# Side-chain substitutions in a minibinder against glycine cleavage system H protein

The target is the bacterial glycine cleavage system H protein.

Target sequence: MDPAQLKYSASHEWVAVEGETATLGISAFAVKQLTDLVYIELPAVGTQIKTGEPFGEVESVKAVSDLYAPVDGEVLEVNESLQDNLGVLSDDSFGEGWMLKIKLQDPSQVDSLMGQEAYKQHCATG

Starting binder sequence: GMSRKNQREYRRLDRKLKKVVREQRRLRREARRAGGPSRKIRKKLEKAMIREKAYLNQMRELEAQ

Backbone model:
Amino acid sequence: MDPAQLKYSASHEWVAVEGETATLGISAFAVKQLTDLVYIELPAVGTQIKTGEPFGEVESVKAVSDLYAPVDGEVLEVNESLQDNLGVLSDDSFGEGWMLKIKLQDPSQVDSLMGQEAYKQHCATG
Amino acid sequence: GMSRKNQREYRRLDRKLKKVVREQRRLRREARRAGGPSRKIRKKLEKAMIREKAYLNQMRELEAQ
Repeated sequence: MDPAQLKYSASHEWVAVEGETATLGISAFAVKQLTDLVYIELPAVGTQIKTGEPFGEVESVKAVSDLYAPVDGEVLEVNESLQDNLGVLSDDSFGEGWMLKIKLQDPSQVDSLMGQEAYKQHCATG
Repeated sequence: GMSRKNQREYRRLDRKLKKVVREQRRLRREARRAGGPSRKIRKKLEKAMIREKAYLNQMRELEAQ
């Protein structure tokens, strides 16, 4: 996926919109901050996720970090292979590192997320 | 005494610790039935043991604050 075409939350989740569905993951910036990932916990298909609430977790040797829903939706698909190959989160954060595919509850919610340039500014200012 | 945030995090880590210990027991039982651990089971056990150590270390750090 092209990072320039994605939307981003302040907590570093990215959103790729395709009609009424979206794909979610975390940015390369977020993965760099986490270091030494050892586990990921993602919701089951059919789970309702709600903007600003945790949908899952990533674990490093130092911390358990929440993954926050950038928009409302229903989980359609989960990347089950991530548990066996967490390296793709750093190697292909915006492609094979995808986490969820969801049905959007309200596609207009995506309009309040950051584009790439705003997100780069967010990362630069801390 | 821990803060309320640290108590909440400690309980979260404790739940994860119990879950990963149960997973290790399940994997060791599976290995015994198979006549020894496969490479796949050994890798899963290795990862579970790393997680267990990480949770214990994090819990100790919360207690020291």

All structures and outcomes described here are model predictions, and none is an experimental measurement.

## Positions along the two binder helices

Round 1 introduces R12W, and this variant of the binder is predicted to lose much of its affinity. In the parent (the best design so far, here the starting one), Arg12 of helix 1 forms salt bridges with target Glu57 and Asp66 and rests against target Glu57 and Val64. With tryptophan there, the model cannot place the binder reliably. A bulky, neutral ring is probably a poor replacement for a guanidinium group beside carboxylates.

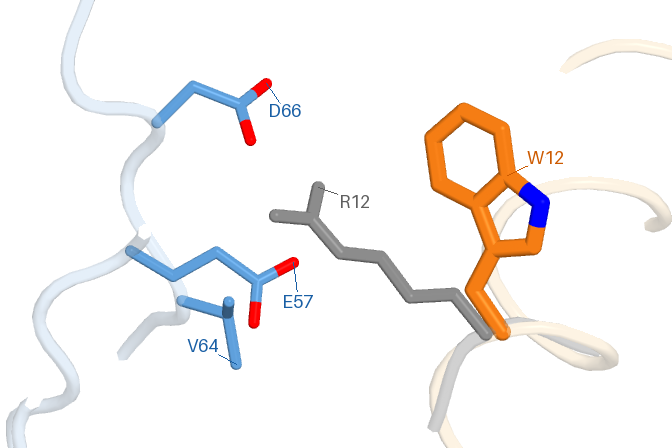
R12W, with the variant laid onto the parent's pose, showing the old side chain in gray, the new one in orange and target Glu57, Val64 and Asp66 in blue. Throughout, dashed lines are the polar contacts of just the one model drawn; only those that persist from model to model count as bonds in the text.

In round 2, the K5R variant is, by the model's reckoning, about as good a binder as the parent. Neither lysine nor arginine at this helix 1 position keeps a contact with the target, which may explain why the exchange is tolerated. Elsewhere, binder Lys47 gains a hydrogen bond to the backbone of target Gln83, and binder Arg51 loses its packing against target Val38. The substitution is not carried forward.

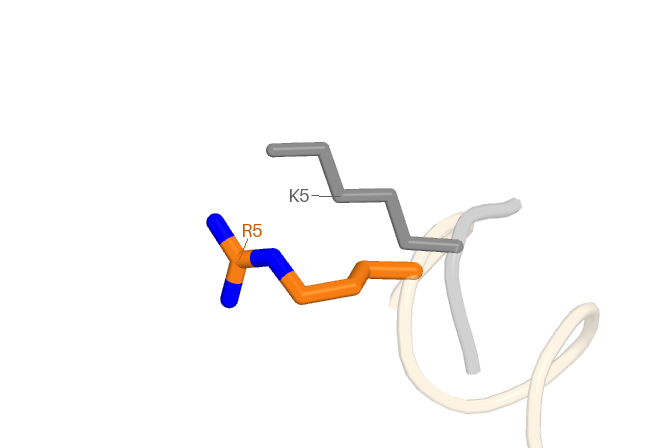
K5R, with no target residue near enough to be drawn.

Round 3 evaluates I50V, and this binder is expected to bind far more weakly than the parent. Ile50 of helix 2 only grazes target Val38 and Val61, yet removing a methyl group leaves the complex without a dependable pose. Such light contacts do not explain so large a loss.

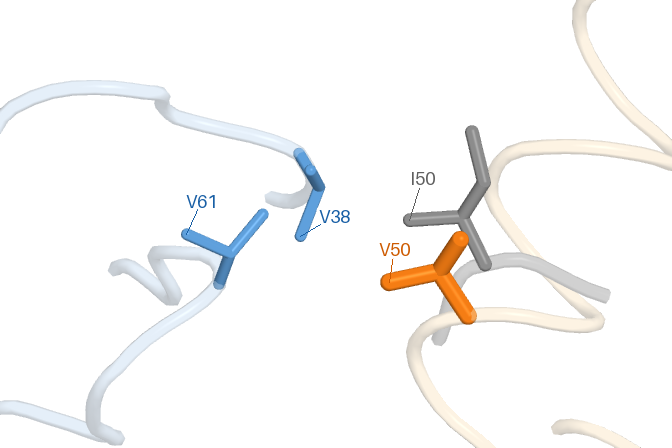
I50V beside target Val38 and Val61.

The R51M variant of round 4 suffers a large drop in predicted affinity. Arg51 of helix 2 lies against target Val38 and Tyr39 and forms a salt bridge with target Glu59, whereas the variant has no well-defined binding mode. Methionine is long and flexible but lacks arginine's reach and charge, either of which could matter at the edge of this acidic surface.

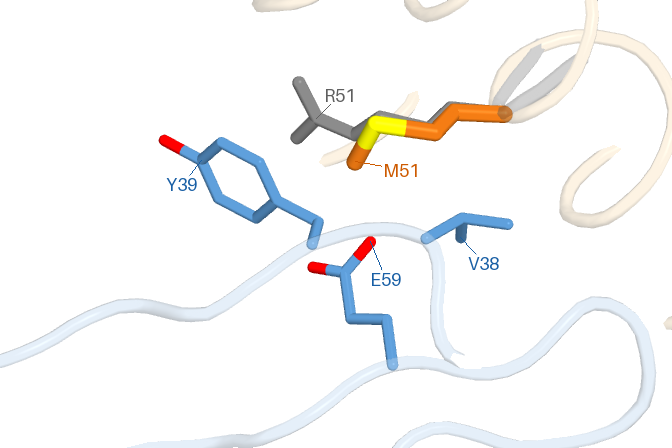
R51M, with the variant laid onto the parent's pose, near target Val38, Tyr39 and Glu59.

In round 5, the model rates the Q58M variant a stronger binder than the parent. Gln58 of helix 2 sits against target Lys62 and Ala63. Methionine preserves these contacts and also reaches Val61 in the target loop, although binder Arg51 loses contact with target Val38. A flexible, nonpolar side chain plausibly covers the loop valine better than an amide does. The Q58M design becomes the parent.

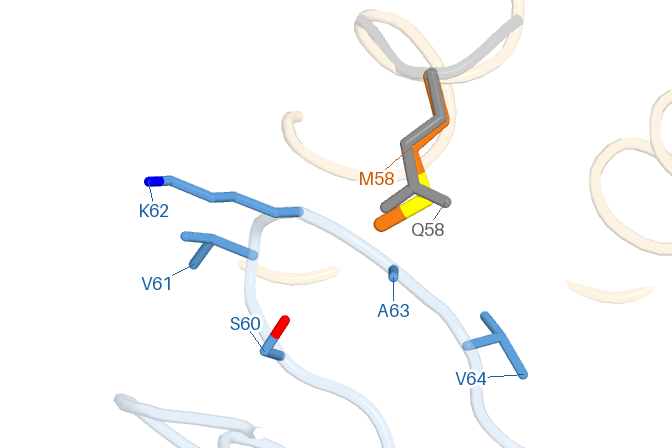
Q58M beside target Ser60, Val61, Lys62, Ala63 and Val64.

## The acidic strands and the Val61 loop

Round 6 tests R12N, giving a binder computed to bind much more weakly than the parent. Binder Arg12 pairs with target Glu57 and Asp66 and leans on target Val64, but the asparagine variant cannot be positioned with any certainty. Since a small polar residue fares poorly just as a large aromatic one does, the likely requirement is arginine's combination of length and charge.

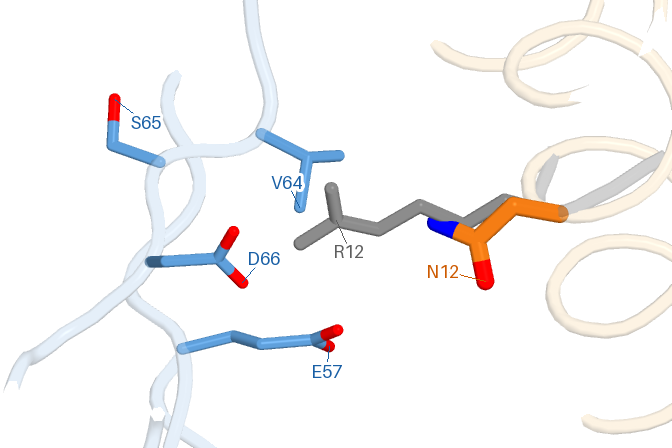
R12N, with the variant laid onto the parent's pose, near target Glu57, Val64, Ser65 and Asp66.

The L13V+I50E variant of round 7 loses a great deal of modelled affinity. Leu13 of helix 1 brushes target Val64, and the shorter valine makes no persistent contact. Binder Glu50 settles against target Val38, which isoleucine touches only lightly, while binder Met58 comes away from target Val61. A carboxylate beside a valine on an already acidic surface may be costly, but the effects of the two substitutions cannot be separated.

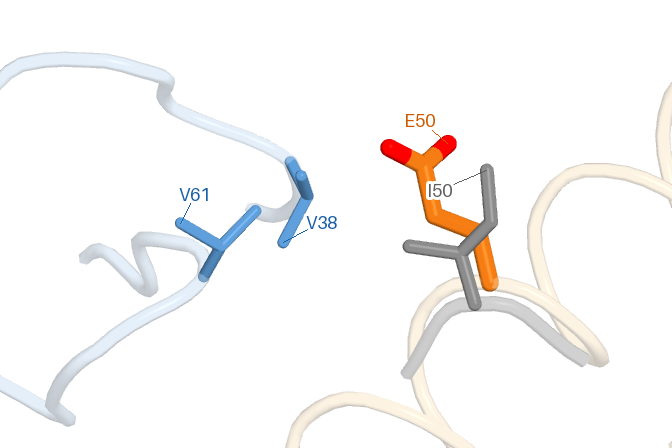
I50E beside target Val38 and Val61.

For round 8, the model judges the R12L+M58L variant a far weaker binder than the parent. The binder adopts a different pose, in which Leu12 lies against target Val61 and the arginine's salt bridges to target Glu57 and Asp66 are gone. Binder Leu58 merely skims target Val38 and Val61, where methionine covers Val61 through Ala63. Earlier rounds suggest that removing Arg12 could suffice for this loss, so little can be concluded about Leu58 alone.

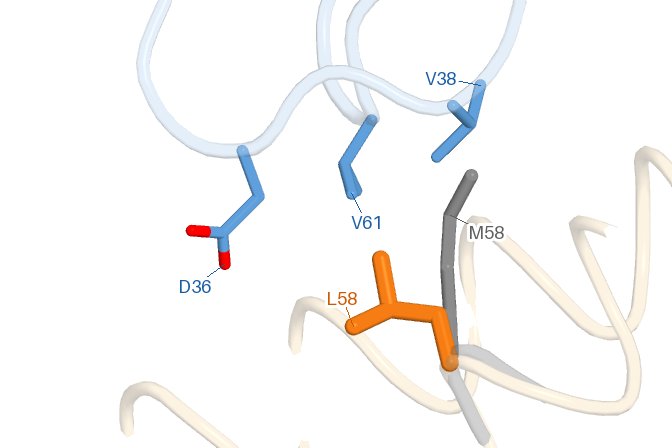
M58L, with the parent binder laid onto the new pose, near target Asp36, Val38 and Val61.

Round 9 evaluates E9M+K16R, and predicted binding is far weaker than that of the parent. On helix 1, Glu9 has only marginal contact with target Val64. Lys16 is deeply engaged, forming salt bridges with target Glu41, Glu57 and Glu59 and packing against Glu59 and Val64. The variant yields no trustworthy pose. Arginine retains the charge, but its broader head may fit poorly among these carboxylates, although this round does not isolate either substitution.

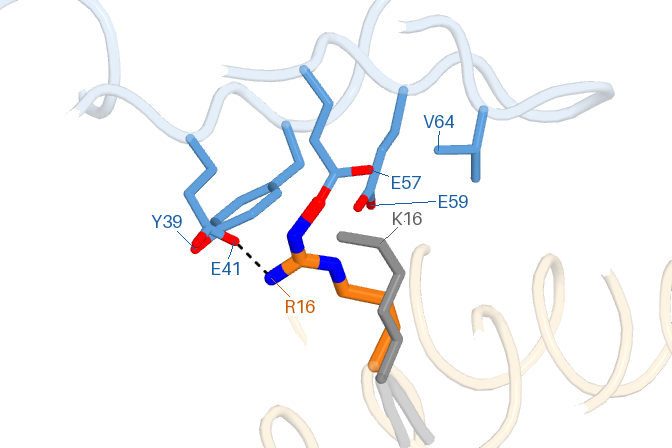
K16R among target Tyr39, Glu41, Glu57, Glu59 and Val64.

In round 10, the L13P variant shows a steep fall in computed affinity. Binder Leu13 makes only glancing contact with target Val64, and with proline the model finds no convincing arrangement of the complex. The cause is probably structural: proline lacks the backbone NH needed within a helix, and here it would distort the segment bearing binder Arg12 and Lys16.

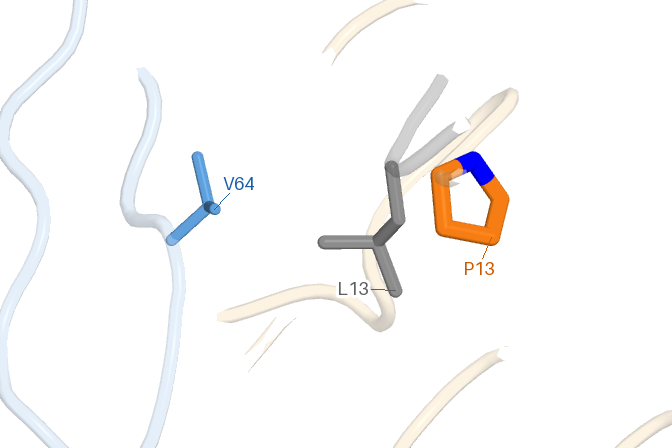
L13P beside target Val64.

By the model's estimate, the R12K+Q24R variant of round 11 is a much weaker binder than the parent. Gln24 of helix 1 has no stable contact with the target, whereas binder Arg12 bridges target Glu57 and Asp66. The variant's placement is too uncertain to assign contacts. Lysine is shorter than arginine and has fewer hydrogen-bond donors, making R12K the likelier cause, but a contribution from Q24R cannot be excluded.

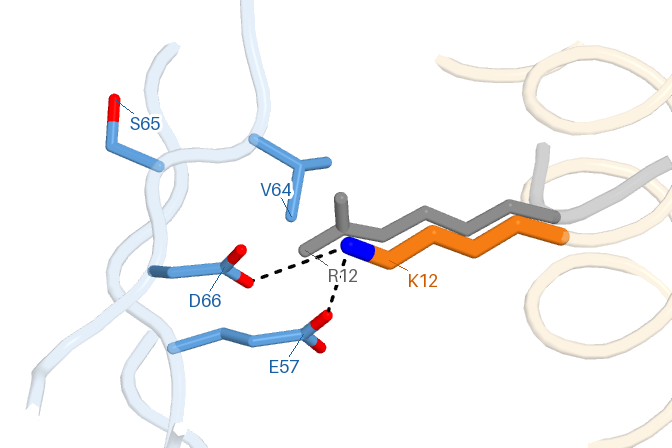
R12K near target Glu57, Val64, Ser65 and Asp66.

Round 12 examines R12K+A54S, and this binder is predicted to bind more weakly than the parent. Binder Lys12 keeps the salt bridges to target Glu57 and Asp66 but not the packing against Val64. On helix 2, Ser54 retains alanine's contact with target Val61 and adds a hydrogen bond to its backbone, while binder Met58 loses that valine. Either substitution could be responsible, and an added hydrogen bond evidently does not guarantee a gain. The Q58M design remains the parent.

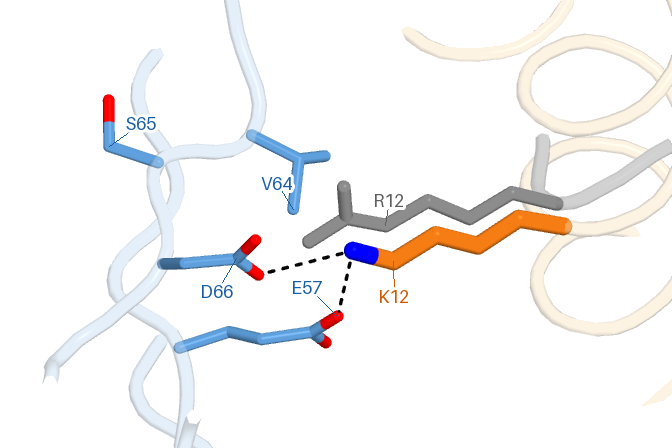
R12K in the round 12 variant, with target Glu57, Val64, Ser65 and Asp66.

## The Val38 to Glu41 strand and its neighbours

The E9M+K19R variant of round 13 gains predicted affinity. Lys19 of helix 1 scarcely reaches target Glu41, whereas arginine forms a salt bridge with it. Binder Met9, like the glutamate it replaces, just grazes target Val64. Meanwhile, binder Lys16 gives up its salt bridge to target Glu41, and binder Arg12 its packing against target Val64.

The longer reach of Arg19 and the removal of a negative charge near an acidic surface could both contribute. Because E9M is shared with round 9, that earlier loss now points more clearly to K16R. Both E9M and K19R pass into the new parent.

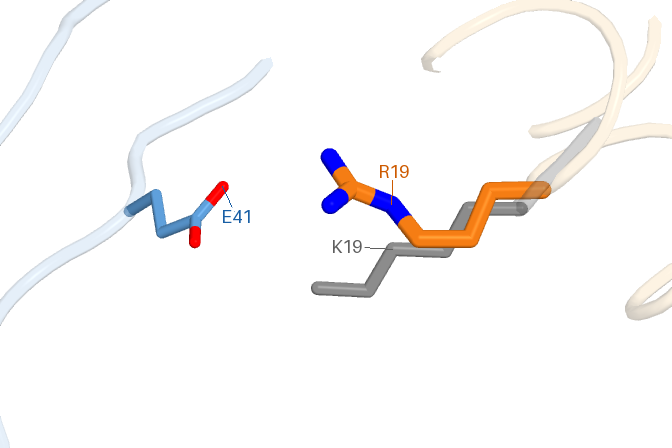
K19R beside target Glu41.

In round 14, the model finds the E46D+K47N variant a stronger binder than the parent. Position 46 of helix 2 has no lasting target contact with either acid. Binder Lys47 hydrogen-bonds to the backbone of target Gln83, whereas Asn47 bonds to the backbone of target Val38. Binder Arg51 regains its packing against Val38 and loses its salt bridge to target Glu59, so that bridge appears dispensable. The short amide may seat helix 2 better against the strand, though its effect is not separated from that of E46D. Both substitutions are carried forward.

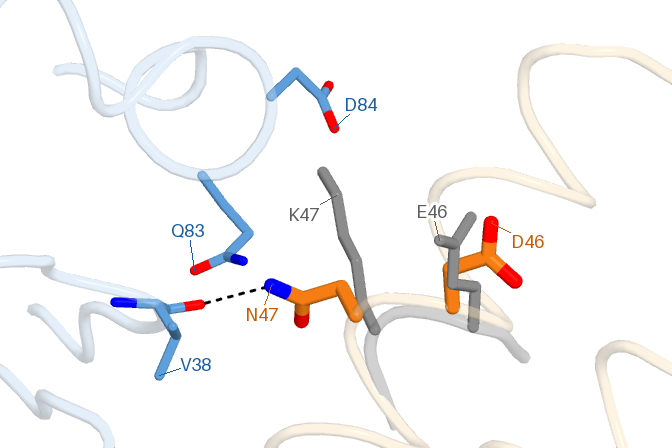
E46D+K47N with target Val38, Gln83 and Asp84.

Round 15 evaluates N47K+M58Q, and this binder is expected to bind far more weakly than the parent. Both substitutions restore starting residues. Binder Lys47 trades the backbone bond to target Val38 for one to Gln83 and a salt bridge with Asp84, and binder Arg51 pairs with target Glu59 again. Binder Gln58 still contacts target Lys62 and Ala63, but a backbone hydrogen bond replaces the packing against Val61. The new polar contacts apparently do not compensate for those surrendered, in keeping with rounds 5 and 14.

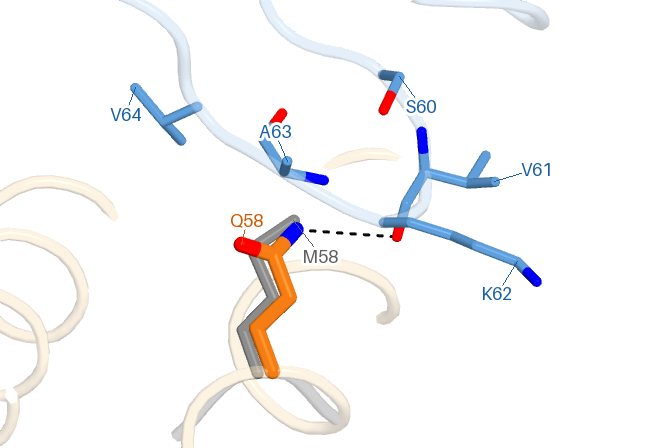
M58Q beside target Ser60, Val61, Lys62, Ala63 and Val64.

The R12A+Y55F variant of round 16 loses much of its predicted affinity. Binder Ala12 no longer engages the target, forfeiting the salt bridges to Glu57 and Asp66. On helix 2, Phe55 still lies against target Glu59 but lacks the hydroxyl with which tyrosine hydrogen-bonds to it. Binder Lys16 also stops packing against that glutamate, while binder Arg51 regains a salt bridge to it. Removal of Arg12 could account for the outcome, leaving the value of the hydroxyl unresolved.

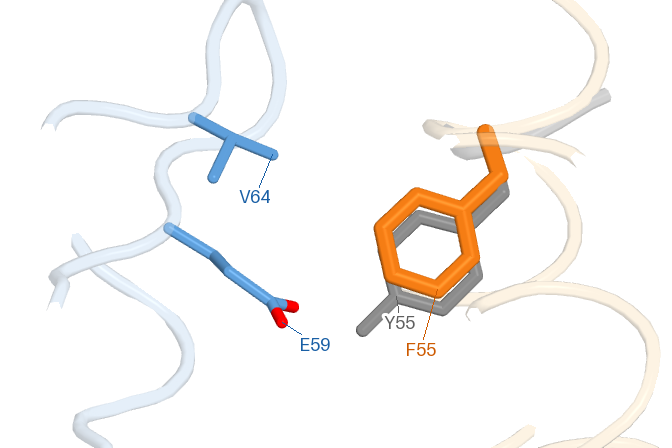
Y55F beside target Glu59 and Val64.

## The interface as a whole

The best design is that of round 14, which carries E9M+K19R+E46D+K47N+Q58M. It is predicted to bind far better than the starting design, and its interface is modelled with confidence.

Final binder sequence: GMSRKNQRMYRRLDRKLKRVVREQRRLRREARRAGGPSRKIRKKLDNAMIREKAYLNMMRELEAQ

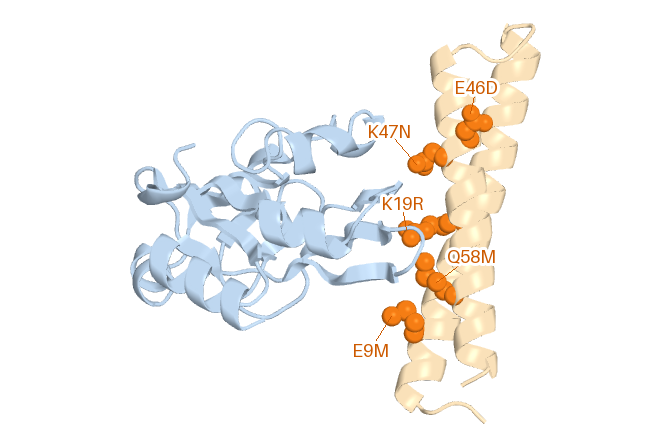
The final complex, with the target in pale blue, the binder in pale orange and the side chains that differ from the start as orange spheres.

The predictions favor long, positively charged side chains on helix 1, facing the target's acidic strands. In the final model, binder Arg12 pairs with target Glu57 and Asp66, binder Lys16 with target Glu41, Glu57 and Glu59, and binder Arg19 with target Glu41. Charge alone may not suffice: every variant lacking Arg12 fares worse, including those with lysine, as does the one carrying K16R, although these conservative exchanges are only tested alongside other substitutions.

On helix 2, the predictions favor a flexible, nonpolar methionine at position 58, covering target Val61, Lys62 and Ala63. This is the only gain traced to a single substitution. The preferred design also has a small Ala54 against target Val61, Arg51 along target Val38 and Tyr39, Tyr55 hydrogen-bonded to target Glu59, and the short amide of Asn47 at the target Val38 backbone. Support for Asn47 is shared with Asp46, and support for Arg19 with Met9.

The predictions disfavor replacing binder Arg12, exchanging Arg51 for methionine, placing proline within helix 1 and shortening Ile50, however light its contacts appear. They also argue against adding polar contacts at the expense of packing against target Val61.